The target is a bacterial HTH cro/C1-type domain-containing protein.

Target sequence: MSQSPPAPRQLFADRLRQARALRGVPSQRALGLLMGLDKSLAGNRVNRYESQARGIDLDGLGKLAEVLGVPMAYLVAPDDATADLLLVLARLSEEERARVLADLLQSLNRT

Starting minibinder sequence: SEKVLGVDKDNPEAMAILRAFFRELGDPGTKDPEKARRLLRRVSKYMSPKIARILERVYRKVML

Co-folded model of the target and the binder:
Amino acid sequence: MSQSPPAPRQLFADRLRQARALRGVPSQRALGLLMGLDKSLAGNRVNRYESQARGIDLDGLGKLAEVLGVPMAYLVAPDDATADLLLVLARLSEEERARVLADLLQSLNRT
Amino acid sequence: SEKVLGVDKDNPEAMAILRAFFRELGDPGTKDPEKARRLLRRVSKYMSPKIARILERVYRKVML
Repeated sequence: MSQSPPAPRQLFADRLRQARALRGVPSQRALGLLMGLDKSLAGNRVNRYESQARGIDLDGLGKLAEVLGVPMAYLVAPDDATADLLLVLARLSEEERARVLADLLQSLNRT
Repeated sequence: SEKVLGVDKDNPEAMAILRAFFRELGDPGTKDPEKARRLLRRVSKYMSPKIARILERVYRKVML
């Protein structure tokens, strides 16, 4: 792994573009409208996220995750494999996810 | 050595298969259970039987 993690805005921008593509949202403006932003601001706001010109707070991150149907953690996942796994886990029921995670932790925590 | 569910991160072929498998399971729009099953079989040889069995259970819950 690289010696320093990617900047948070870079991770967020990359994951946002990936989530928008995955969910078939055709433009930055379309995503902004889904977030409830005014028509005049929608495209610019999302463009600033994806160009790393603007950060986002936790409430905004939660709104994006809700609109895109992805876990909040996906939007800041540090690598592609982790991001892909989070999407799989999100398709499980809460009980199934807890069981799968418990089983995986037991299998991986062989100290 | 760094691993993802038992797959060596420095093995690009194995990691590509694992990611492709996750992508098939994680996409709610179009499903291809047969492709996902083939990917699971291919990636399972790189991981412990216990982890592979857990992934098969996830596959069944998500795709079937």

None of these binders has been made or tested, so every structure and binding effect is computed rather than measured.

The first step is V58Y, and with it the predicted affinity of the binder for the target falls. Val58, in the binder's third helix, rests against target Val100, while the tyrosine variant has no reliable bound model. A large ring with a polar tip is probably too much for a space that suits a small aliphatic side chain. The starting design remains the current lead.

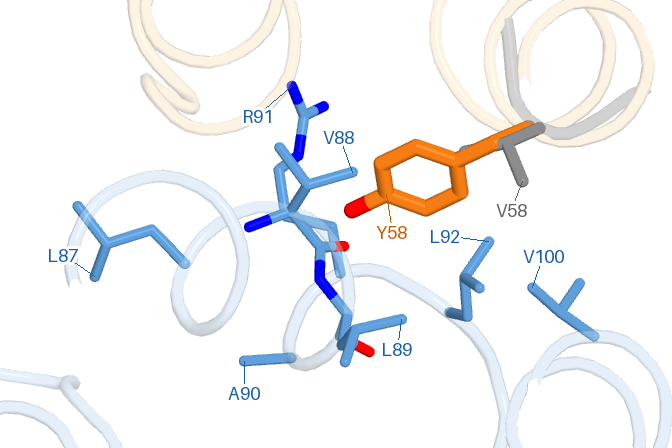
V58Y laid onto the earlier design's pose near target Val88, Leu92 and Val100, with the old side chain in gray, the new one in orange and target residues in blue. Here and below, any dashes link polar atoms that lie close in one sampled model; the text counts only contacts that most of the models share.

The binder bearing D27M is predicted to engage the target about as tightly as the current lead does. Binder Asp27 lies in a loop and only grazes target Leu22 and Arg91. Methionine gains a backbone hydrogen bond to Arg91, and the neighboring binder Pro28 settles against target Leu22. These added contacts bring no clear benefit, so Asp27 stays.

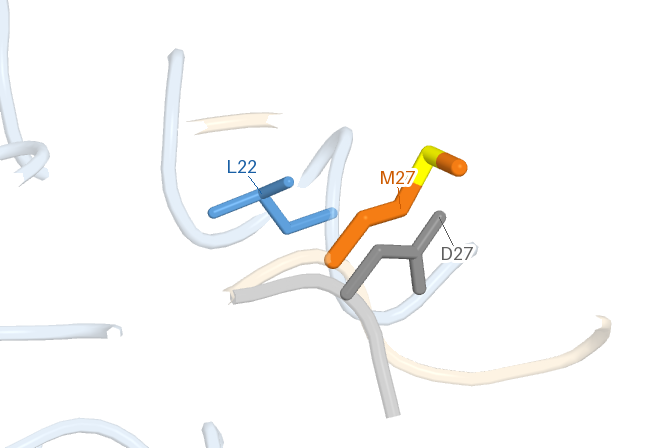
D27M beside target Leu22.

For L5F, the prediction is weaker binding than the current lead's. Leu5 reaches from the binder's N-terminal loop to target Leu104, and with phenylalanine there the binder's placement becomes uncertain. Both side chains are hydrophobic, which suggests that shape matters here: a flat, rigid ring may not fit where a branched leucine does. The mutation is dropped.

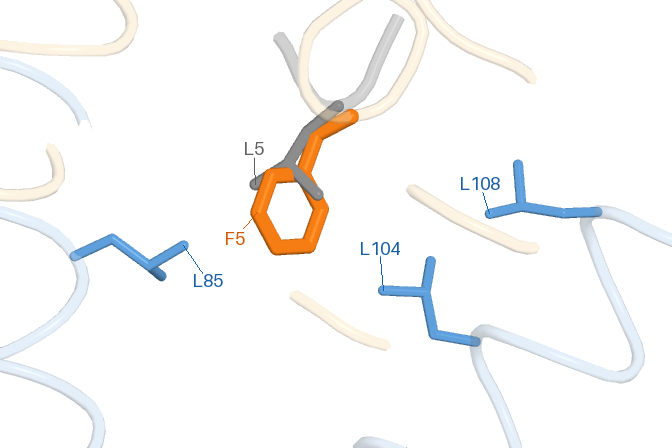
L5F with target Leu85, Leu104 and Leu108.

With F22L, the modelled affinity rises. Phe22, in the binder's first helix, lies against target Asp84, Leu85 and Val88, and leucine keeps the contacts with Asp84 and Val88. Elsewhere, the salt bridge to target Glu96 passes from binder Lys61 to binder Arg57. The smaller side chain may let the helix sit more comfortably, though the contacts alone do not explain the gain. This variant becomes the current lead.

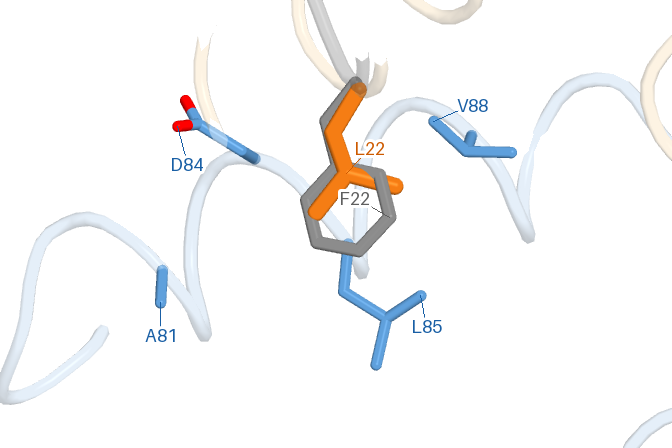
F22L with target Ala81, Asp84, Leu85 and Val88.

The binder bearing both G26N and I54L is expected to hold the target far less tightly than the current lead does. Gly26, in the binder's first helix, skims target Leu87, Val88 and Arg91, while Ile54, in its third, presses on target Asp103 and Leu104. The double mutant yields no dependable complex. Asparagine may crowd a close approach, or leucine may fit differently from isoleucine, but this step cannot separate the two. Neither is kept.

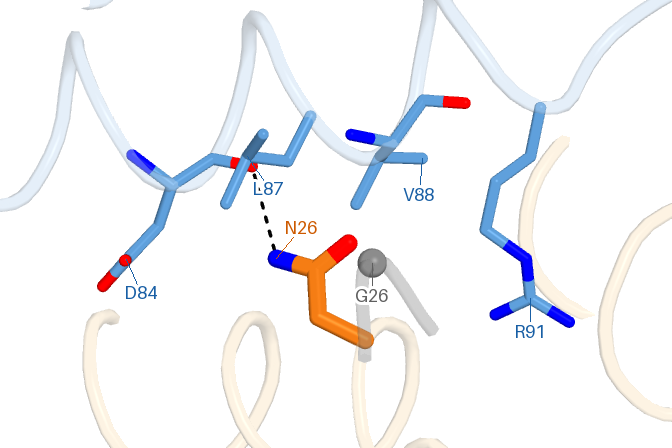
G26N with target Asp84, Leu87, Val88 and Arg91.

For R57M, the computed result is a large loss of binding. Arg57, in the binder's third helix, forms salt bridges with target Glu96 and Asp103 while lying against the like-charged target Arg99. Methionine removes that possible repulsion but cannot pair with either acid, and the variant finds no convincing position on the target. The salt bridges apparently outweigh the cost of the nearby positive charge, and Arg57 is retained.

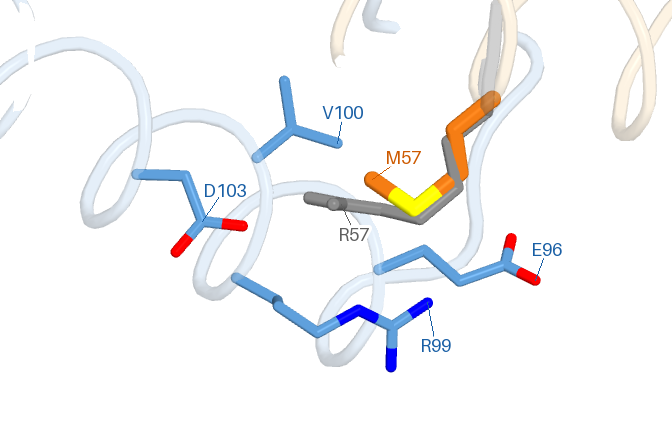
R57M with target Glu96, Arg99, Val100 and Asp103.

With K61N, the predicted affinity stays about where it was. In the current lead, Lys61 of the third helix touches target Leu92, whereas asparagine touches target Glu96 instead. Because binder Arg57 supplies the salt bridge to Glu96 at this stage, the lysine's charge may be dispensable. The lead keeps Lys61.

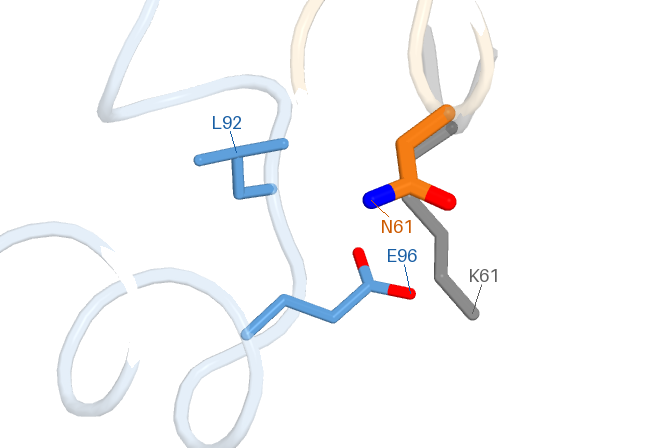
K61N with target Leu92 and Glu96.

The binder carrying R23E and I54W is modelled as engaging the target much less tightly than the current lead. Arg23, in the binder's first helix, forms a salt bridge with target Asp84, and binder Ile54 meets target Asp103 and Leu104. After the mutations, no bound arrangement can be trusted. Glutamate would face another negative charge, and tryptophan would need much more room than isoleucine, so either or both could be responsible. Both are discarded.

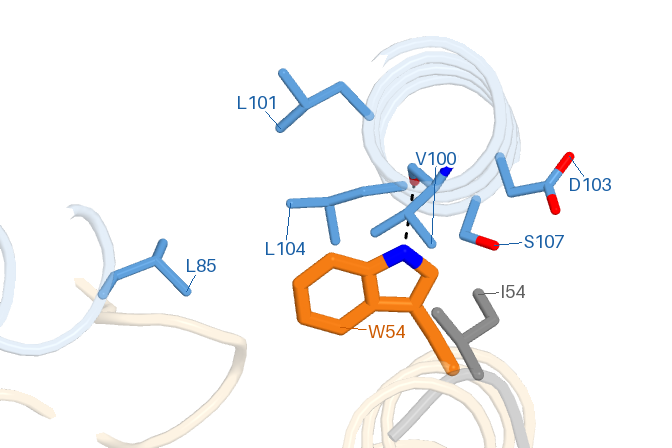
I54W with target Val100, Asp103, Leu104 and Ser107.

For L5A together with L25V, the prediction is greatly weakened binding. Binder Leu5 contacts target Leu104, while Leu25, in the binder's first helix, leans on target Val88 and makes a backbone hydrogen bond to target Arg91. The variant cannot be placed with confidence. Shortening both leucines plausibly strips away hydrophobic contact, and valine is also less suited to a helix, but the share due to each mutation is unknown. Both leucines stay.

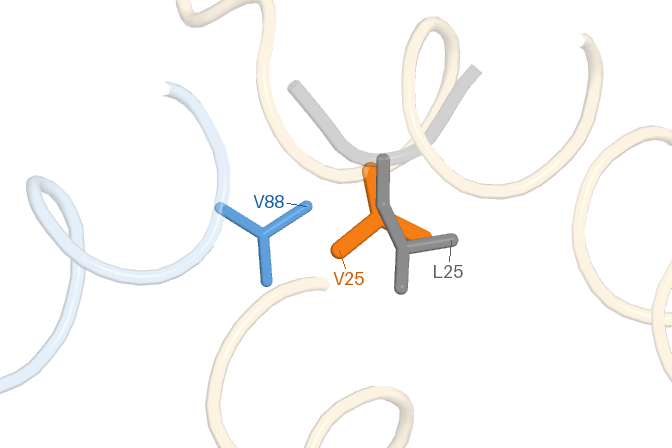
L25V beside target Val88.

With I54G, the computed affinity falls sharply. Glycine leaves no side chain to replace binder Ile54 against target Asp103 and Leu104, and the model no longer settles on a complex. Since this mutation stands alone, it shows that position 54 matters in its own right, probably for hydrophobic packing and perhaps also because glycine loosens helices. The current lead is unchanged.

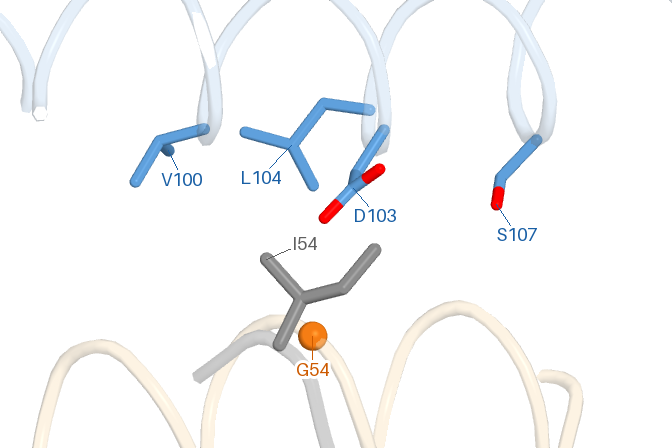
I54G with target Val100, Asp103, Leu104 and Ser107.

The binder bearing G29N and Y59F is predicted to engage the target more tightly than the current lead does. Position 29 is in a binder loop and position 59 in the third helix, and neither makes a lasting target contact before or after. The salt bridge to target Glu96 moves back from binder Arg57 to binder Lys61. An indirect effect on the binder's shape is possible, but the contacts neither explain the gain nor assign it to one mutation. Both are carried forward.

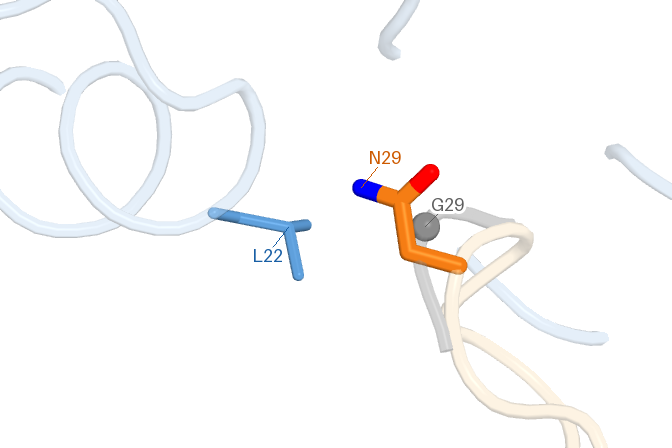
G29N shown with target Leu22.

For R19W, the modelled outcome is far weaker binding. Arg19, in the binder's first helix, lies against target Asp80 and Ala81 and forms salt bridges with target Asp80 and Asp84. The tryptophan variant has no well-defined binding mode. A bulky, neutral ring presumably cannot replace a positive charge at this acidic patch, and the lead keeps its arginine.

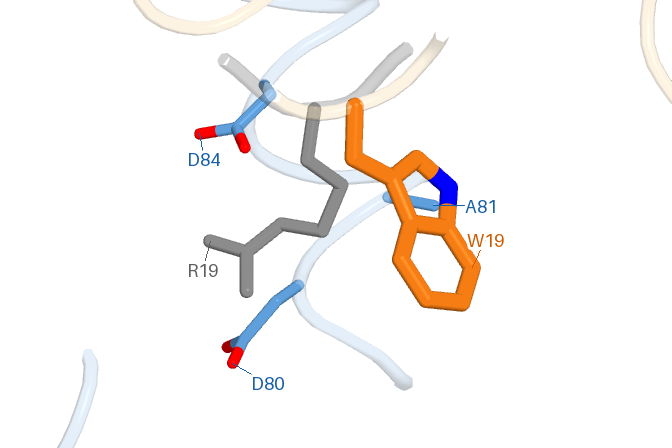
R19W with target Asp80, Ala81 and Asp84.

With V4F, the expected affinity goes up. Val4, in the binder's N-terminal loop, only brushes target Ala81. Phenylalanine reaches across target Ala81, Thr82 and Leu85, and the adjacent binder Leu5 now meets Leu85 as well. The ring seems to cover a largely nonpolar surface that valine is too short to reach. This variant takes over as the current lead.

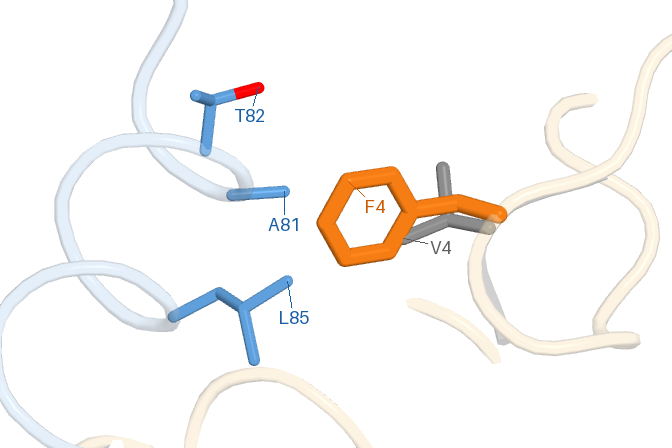
V4F with target Ala81, Thr82 and Leu85.

The binder bearing F4A is computed to engage the target far less tightly than the current lead. Alanine loses the ring's hold on target Ala81, Thr82 and Leu85. Binder Leu5 also parts from Leu85, and binder Arg23 loses its salt bridge with target Asp84. Taken with the valine result, this suggests that a large side chain at position 4 anchors the loop and steadies nearby contacts. Phe4 is kept.

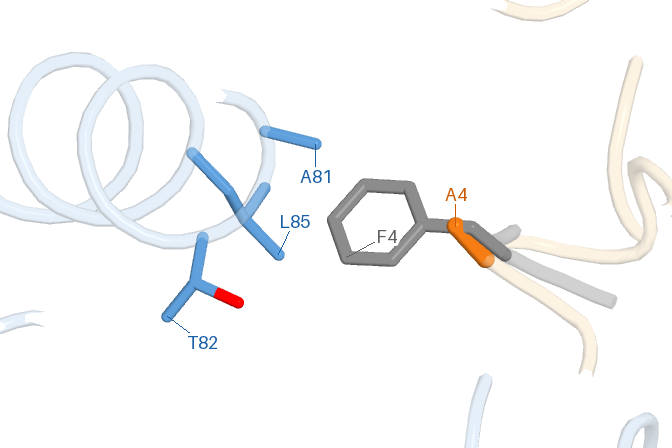
F4A with target Ala81, Thr82 and Leu85.

For V58I, predicted binding is essentially unchanged. Isoleucine sits against target Val100 just as binder Val58 does. The site appears to tolerate an extra carbon without rewarding it, whereas the much larger tyrosine fares worse. Val58 remains.

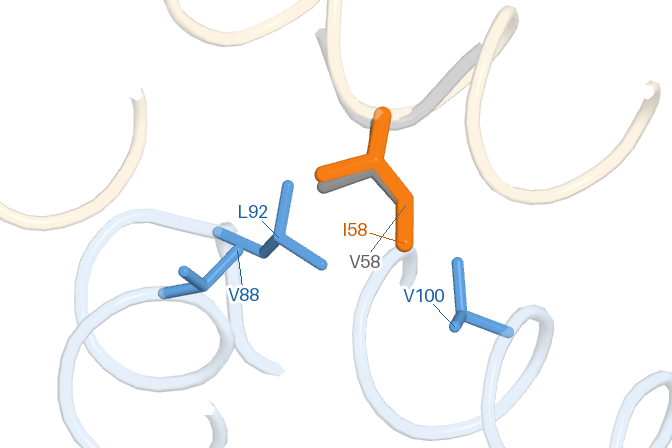
V58I with target Val88, Leu92 and Val100.

With I54R, the modelled affinity drops steeply. Binder Ile54 nestles against target Asp103 and Leu104, and although arginine could in principle pair with the aspartate, no credible complex emerges. Along with the glycine result, this points to a need for a medium-sized hydrophobic side chain. The leucine variant hints that exact shape could matter too, but like the tryptophan variant it carries another mutation. Ile54 is retained.

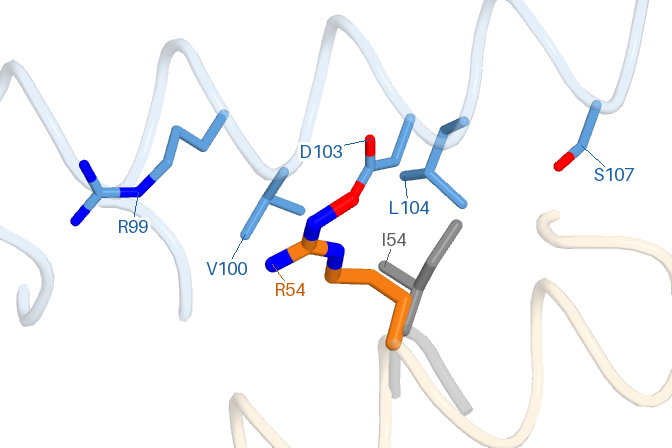
I54R with target Arg99, Val100, Asp103, Leu104 and Ser107.

The best design overall carries V4F, F22L, G29N and Y59F. It is predicted to bind far better than the starting design, and its interface is modelled with confidence.

Final sequence: SEKFLGVDKDNPEAMAILRAFLRELGDPNTKDPEKARRLLRRVSKYMSPKIARILERVFRKVML

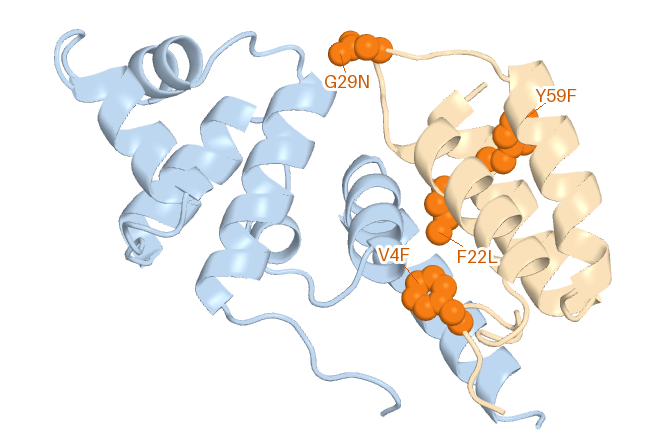
The whole final complex, with the target in pale blue, the binder in pale orange and the side chains that differ from the start as orange spheres.

Against this target, the predictions favor a hydrophobic binding face flanked by positive charges. In the binder's N-terminal loop, they favor an aromatic ring at position 4, over target Ala81, Thr82 and Leu85, and leucine at position 5, against target Leu85 and Leu104. In the first helix, binder Leu22 and Leu25 cover target Val88, while binder Arg19 and Arg23 meet the acidic patch formed by target Asp80 and Asp84. In the third helix, they favor isoleucine at 54 against target Leu104, valine or isoleucine at 58 against target Val100, and arginine at 57 for target Asp103. Binder positions 27 and 61 look more forgiving, and Asn29 with Phe59 is favored as a pair despite making no steady contact with the target.

The predictions argue against replacing the binder's arginines at 19 or 57 with nonpolar residues, placing aromatic rings at 5, 22 or 58, shrinking Phe4, and putting glycine or arginine at 54. G26N, R23E, L5A, L25V, I54L and I54W also warrant caution, though each is disfavored only as part of a pair.